# Mutating a minibinder against a putative bacterial transcriptional regulator

A helical histidine, able both to pack with its ring and to form hydrogen bonds, sat at the heart of the site on this target, a putative transcriptional regulator from bacteria. Beside it lay a hydrophobic patch edged with charged residues. All structures and binding outcomes described here came from prediction, and none was measured.

Target sequence: MARVKEFDRDEALDAAIVTFAAHGFAGTSTETLLEAMGIGRQSMYDTFGDKRQLYLAALRKYGSDSVSEILALLDRATSPLAGMEAVLRDFARNPRRLGMSSCLGVSSICEFGRSDRDIAAINDEFGKLLEHAFETRARAAIEAGEVDETLNAREVAHYLSTTLCGMKVAAEGGASSAQLAGVVRMTLRSLAR

Starting binder, 63 residues: RREEIFDLIKKLYPDLSEEDAEEILEDLIKNLGVDDDDDDFSEDDLIIYIKFFAYLFKKKKKR

In silico complex, binder last:
Amino acid sequence: MARVKEFDRDEALDAAIVTFAAHGFAGTSTETLLEAMGIGRQSMYDTFGDKRQLYLAALRKYGSDSVSEILALLDRATSPLAGMEAVLRDFARNPRRLGMSSCLGVSSICEFGRSDRDIAAINDEFGKLLEHAFETRARAAIEAGEVDETLNAREVAHYLSTTLCGMKVAAEGGASSAQLAGVVRMTLRSLAR
Amino acid sequence: RREEIFDLIKKLYPDLSEEDAEEILEDLIKNLGVDDDDDDFSEDDLIIYIKFFAYLFKKKKKR
């Protein structure tokens, strides 16, 4: 009797994230998912449920990982402004990370909009987290005199979140690291003075 | 307000030590400013944020 191999749930979800990001929910077959994840059909069902439940789990992991990465960049920086810049430049430097062709968060919004309650709720959760994290840094940057004192911290946070989303879409459309760096320079110029 | 958020963390995660709950609270304040008067955080949003930072705390300890 062959021994059933234990699989790493996070590694399987990472493979699902890449697959869904490349093809969308509707464009990804269960067979493609099982191959990418390296697991059997029964293992997928028992651990994650059906394709929709797997998509929700993948989207949630993607959102958690993305926000965690951004928080780490913000924390590591020498100043609030440097932190916000580092987030944008980190993406601009390597817009097509190995194993990922697009942002699952953006992909889910484009495919579903507000039509799926659970997908919308996941995107809202991580969107609010990101925006509050940027707002905290924007407020600190204004108080420290790093940026134009007349700016509204919440508007800056929304602007940065939207700009990052736009950069992800542009990268999917073929924008180079140099083009994305140009977006970062214009963004930083908009905060100056 | 800080005390209210700490109590909510302990309610959601009663098995956490007070030290671990305090660390989660400090991460919430540092990253989201949940103790600021100029931010309007609903209890539902706070629960979501607490769960997120508890998840990050757990991953950090697992390392």

In the starting model, binder residues L32, F41 and Y49 gathered around that histidine, target H132. Binder F52 and F53 covered the hydrophobic patch, while binder K30, D36 and D45 formed salt bridges with target D75, R139 and K128, respectively. Every mutation below was in the binder, and each candidate was built on and compared with the current lead, initially the starting design.

## 1. L32I and Y49R

L32, on binder helix 2, had packed against target L129, H132 and A133. Y49, on helix 3, had contacted target K128 and L129 and hydrogen-bonded to H132. The pair of mutations was predicted to diminish binding sharply. No reliable bound structure emerged. A branch near the backbone may have fitted poorly at position 32, or target K128 may have repelled the arginine.

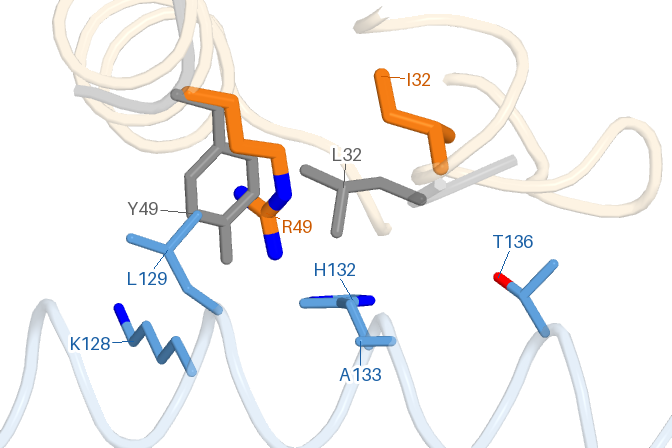
Y49R and L32I near target K128, L129, H132 and A133, with old side chains in gray, new ones in orange and target residues in blue. These views use one predicted model apiece and draw its polar contacts as dashes; a bond that most other predictions lack is treated as absent in the text.

## 2. D36T, I48V and F53Y

Binder loop residue D36 had paired with target R139, while I48 and F53 had rested on target E125 and L71, respectively. This candidate was predicted to diminish binding. Its placement was uncertain, but giving up a charge or bringing a hydroxyl against leucine could have contributed.

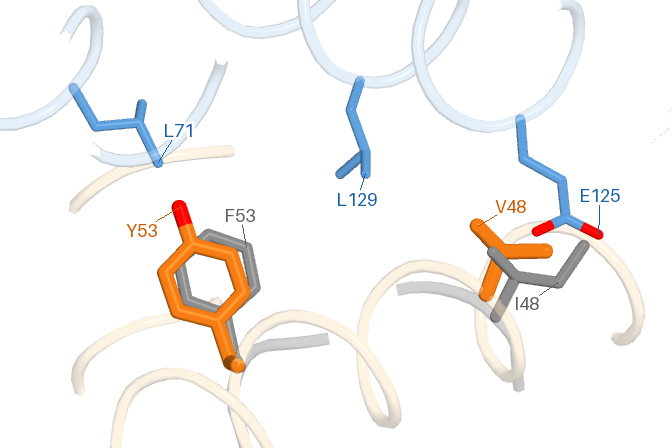
I48V and F53Y beside target L71, E125 and L129.

## 3. L32N and F52Y

Both original residues had touched target L129, with L32 also reaching H132 and A133, and F52 lying against S64, V67 and F126. Predicted binding diminished steeply, and the binder could not be placed with confidence. Both mutations brought polar groups to a largely nonpolar surface, where burying them was probably costly.

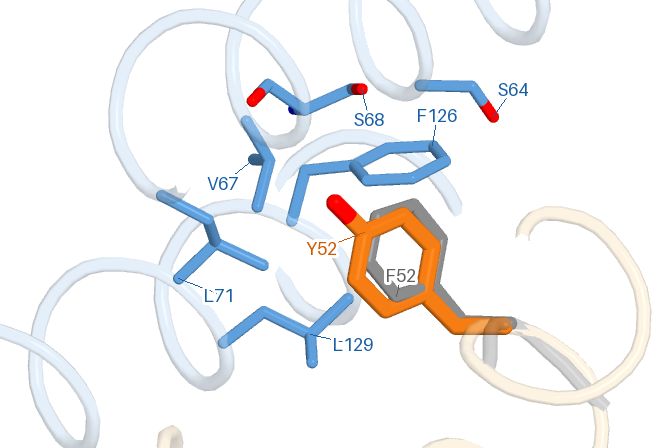
F52Y, laid onto the earlier design's pose, among target S64, V67, F126 and L129.

## 4. D36N, I48N and Y49H

D36 had bridged to target R139, I48 had leaned on target E125, and Y49 had spanned target K128, L129 and H132. Together the mutations were predicted to boost binding, and this candidate became the current lead.

H49 kept the tyrosine's contacts, including the hydrogen bond, and N48 still met E125, while N36 only grazed R139. Smaller or more polar side chains may have suited the charged edge around E125 and K128, though no new contact explained the gain.

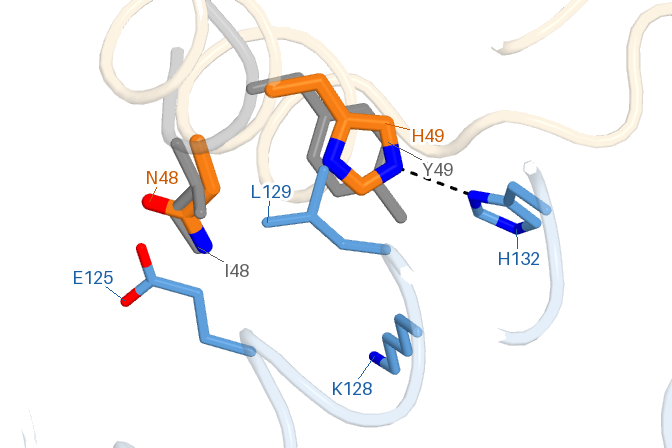
Y49H and I48N against target E125, K128, L129 and H132.

## 5. G33S, D45E and K59H

G33 had made a backbone hydrogen bond with target T136, D45 had paired with target K128, and K59 had lacked a regular partner. The combination was predicted to diminish binding greatly. E45 kept the salt bridge and H59 stayed off the target, but S33 lost the hydrogen bond and binder H49 slipped off K128. The loop may have needed a backbone shape that glycine adopts more easily.

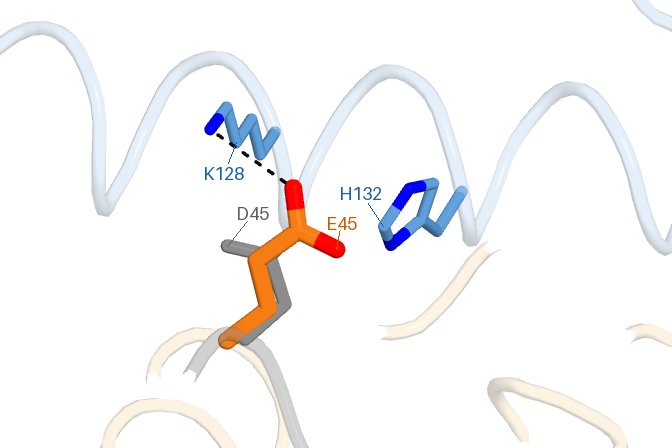
D45E next to target K128 and H132.

## 6. D39I and D40E

In the binder loop, D39 had made no lasting contact and D40 had only brushed target R154. Replacing them was predicted to boost binding, and both mutations were carried forward.

I39 packed against target E135, and E40 gained a salt bridge to R154 and a backbone hydrogen bond with target H132. Glutamate's extra carbon probably supplied the reach, while isoleucine removed a negative charge near an acidic residue. These gains apparently outweighed the loss of binder N31's backbone bond to target T136 and binder H49's packing on H132.

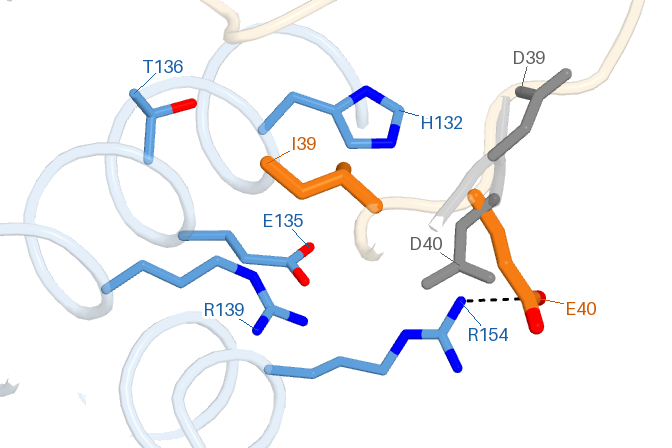
D39I and D40E near target H132, E135 and R154, with the old binder laid onto the new pose.

## 7. L32I, F52Y and L56F

L32 had contacted target H132, A133 and T136, F52 had covered the patch around target V67 and F126, and L56 had skimmed target S68 and L71. Computed binding was greatly diminished, with no dependable pose. Altered branching and two larger side chains may have crowded a close fit.

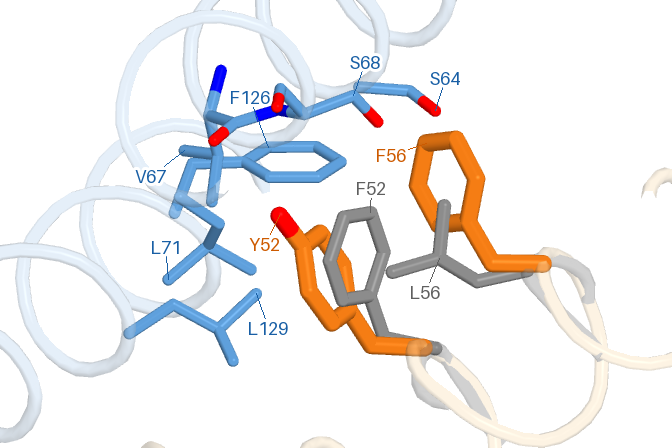
F52Y and L56F, laid onto the earlier design's pose, near target S64, V67, S68, L71 and F126.

## 8. F41W and F52Y

F41 had rested against target H132, and F52 against target S64, V67, F126 and L129. Enlarging both was predicted to diminish binding markedly. Both rings kept their partners, and Y52 added hydrogen bonds to the backbone of target S64 and S68, but binder E40 lost its backbone bond with H132. The new bonds may not have repaid the cost of stripping water from the hydroxyl, or tryptophan may have displaced the loop.

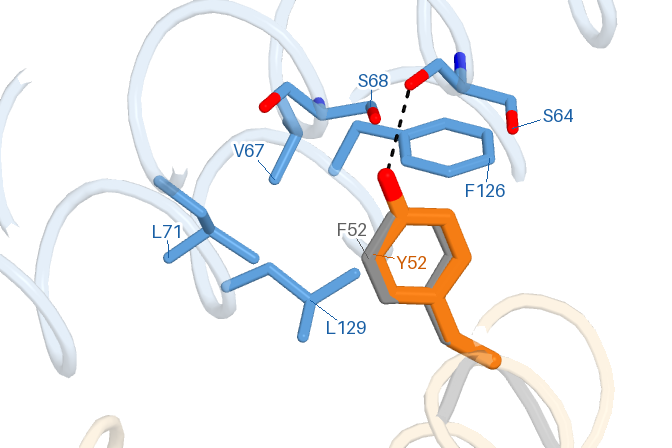
F52Y among target S64, V67, S68, F126 and L129.

## 9. E40T, F52L and Y55R

E40 had engaged target H132 and R154, F52 had filled the hydrophobic patch, and Y55 had just reached target S64. This set was predicted to diminish binding by a wide margin. T40 lost both the salt bridge and the backbone bond, L52 no longer reached target F126, and R55 found no stable partner. The side chains at 40 and 52 were probably too short.

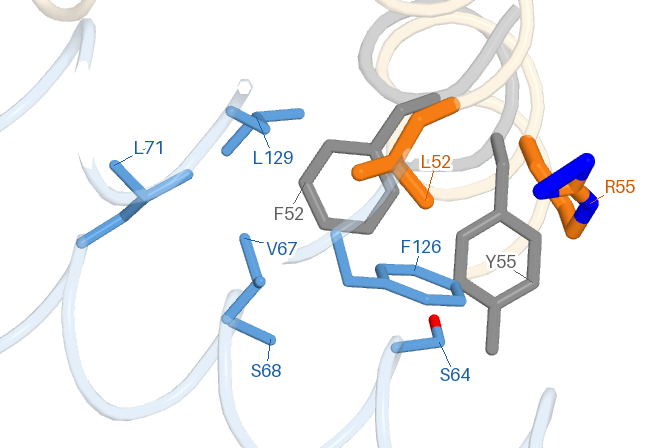
F52L and Y55R beside target S64, V67, F126 and L129.

## 10. H49S and F53L

H49 had lain across target K128 and L129 while hydrogen-bonding to H132, and F53 had covered target L71. Modelled binding diminished sharply. S49 and L53 made only glancing contacts, and binder E40 lost its backbone bond with H132. Removing two rings likely left gaps that new packing between binder L56 and target S68 could not offset.

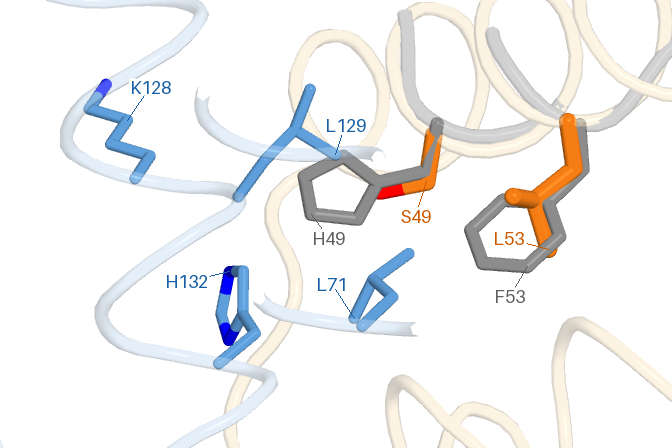
H49S and F53L facing target L71, K128, L129 and H132.

## 11. K30P, E40K and L56F

K30 and E40 had formed salt bridges with target D75 and R154, and L56 had lightly touched target S68 and L71. The mutations were predicted to diminish binding severely, leaving no trustworthy complex. Proline could have distorted helix 2 while removing one bridge, and lysine at 40 could have turned the other into a repulsion.

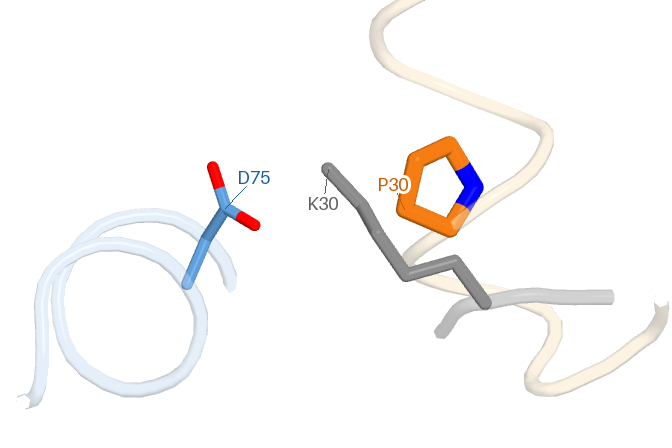
K30P opposite target D75.

## 12. K30R, H49R and F52Y

K30 had paired with target D75, H49 had met target K128, L129 and H132, and F52 had occupied the hydrophobic patch. Expected binding diminished greatly, and the pose was unresolved. Since K30R preserved the charge, the likelier causes were an arginine near K128 or a hydroxyl in the patch.

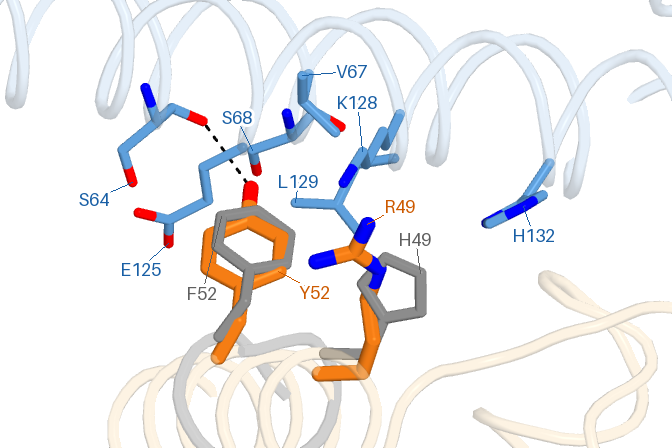
F52Y and H49R near target S64, V67, K128, L129 and H132.

## 13. N31E and D38K

N31 had packed against target L71 and hydrogen-bonded to R137, and D38 had made a backbone hydrogen bond with target R139. The two mutations were predicted to boost binding, making this candidate the current lead.

E31 kept the L71 contact and a backbone bond with R137, and now formed a salt bridge with that arginine, which plausibly outweighed the nearby negative charge of target D75. K38 kept its backbone bond and added packing against R139, perhaps through its long carbon chain, despite their like charges.

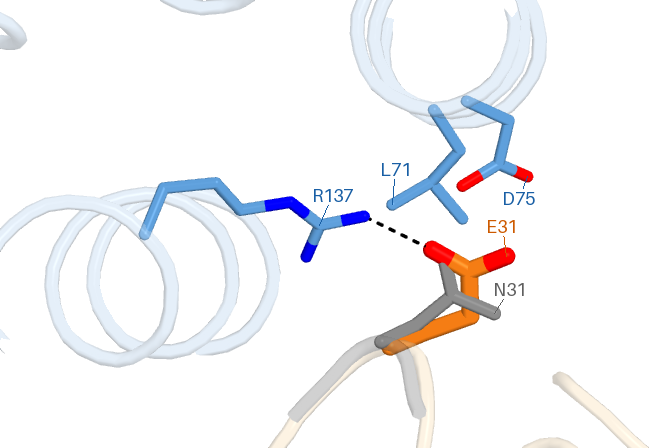
N31E among target L71, D75 and R137.

## 14. L32Y and F52H

L32 had nestled against target L129, H132 and A133, and F52 against target S64, V67, F126 and L129. This candidate was predicted to diminish binding heavily and gave no credible pose. Tyrosine may have been too bulky for position 32, and histidine too small and polar for position 52.

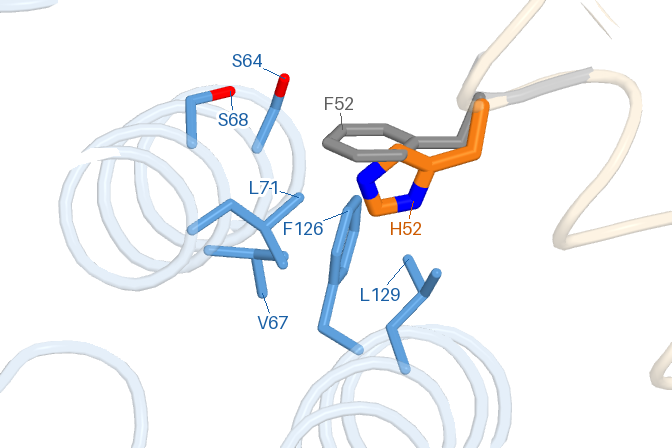
F52H, laid onto the earlier design's pose, beside target S64, V67, F126 and L129.

## 15. I39L and D45N

I39 had contacted target E135 and R139, while D45 had bridged to target K128 and touched H132. Predicted binding diminished steeply, and no clear bound arrangement remained. Asparagine could not preserve the charge pair with K128, a plausible cause, although leucine's different shape may have added to the loss.

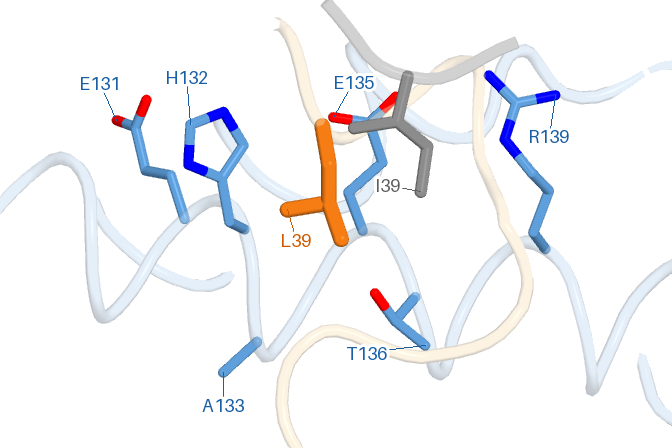
I39L, laid onto the earlier design's pose, near target H132, E135 and R139.

## 16. E31F and H49I

E31 had touched target L71 and paired with R137, and H49 had engaged target K128, L129 and H132. Making both hydrophobic was predicted to diminish binding greatly. F31 packed against L71, L129 and H132 but left R137, and I49 kept only L129. Binder L32 also lost its packing on target H132 and A133, suggesting that the new ring displaced its neighbour while polar anchors were lost.

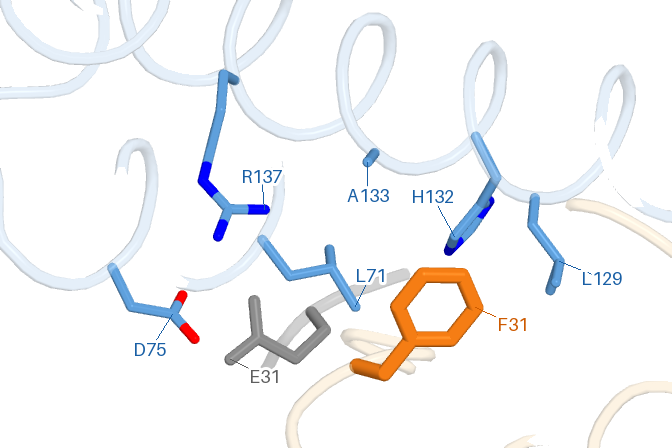
E31F among target L71, L129, H132 and R137.

## 17. L32P, K38D and F52Y

L32 had packed beside target H132 and made a backbone bond with T136, K38 had lain along target R139, and F52 had sat in the hydrophobic patch. Computed binding diminished sharply, without a reliable pose. Aspartate at 38 had been tolerated in earlier leads, so a proline in helix 2 or the hydroxyl at 52 seemed more likely responsible.

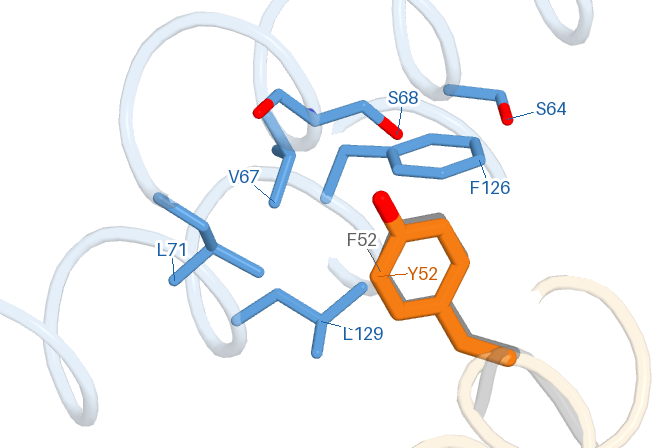
F52Y, laid onto the earlier design's pose, against target S64, V67, F126 and L129.

## 18. I39L and L56R

I39 had packed against target E135 and R139, and L56 had scarcely reached target S68. The pair was predicted to diminish binding. L39 kept both partners and R56 grazed target L71, but binder G33 lost its bond to target T136, and binder E40 its bonds to target H132 and R154. Isoleucine's branching may have helped hold the loop in position.

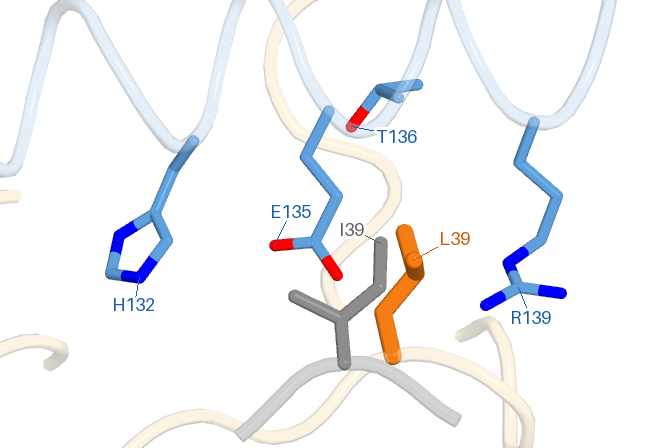
I39L beside target H132, E135, T136 and R139.

## The final design and what the target wanted

Candidate 13 was the best overall, carrying N31E, D36N, D38K, D39I, D40E, I48N and Y49H. Together these were predicted to boost binding greatly over the start, with a confidently modelled interface.

Final sequence: RREEIFDLIKKLYPDLSEEDAEEILEDLIKELGVDNDKIEFSEDDLINHIKFFAYLFKKKKKR

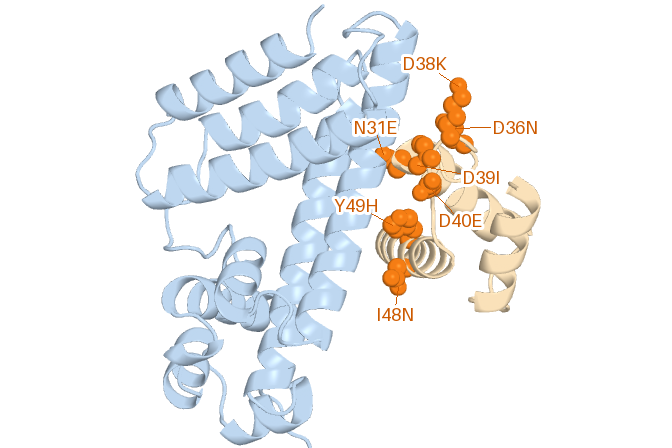
The whole final complex, with the target in pale blue, the binder in pale orange and side chains that differ from the start as orange spheres.

At the core, the predictions favored leucine at binder position 32 against target L129, H132 and A133, with phenylalanines at 41, 52 and 53 covering target H132, the V67 and F126 patch, and L71. Histidine at 49 supplied packing and a hydrogen bond to H132. Around the edge, they favored complementary charges: binder K30, E31, E40 and D45 opposite target D75, R137, R154 and K128. In the binder loop, they favored G33, K38 and I39 along target T136, R139 and E135.

The predictions disfavored candidates with polar or smaller residues at 52, replacements for L32 or G33, leucine at 39, arginine, serine or isoleucine at 49, or a break in any of those four salt bridges. Because mutations always came in groups, each preference for a single position remained an inference.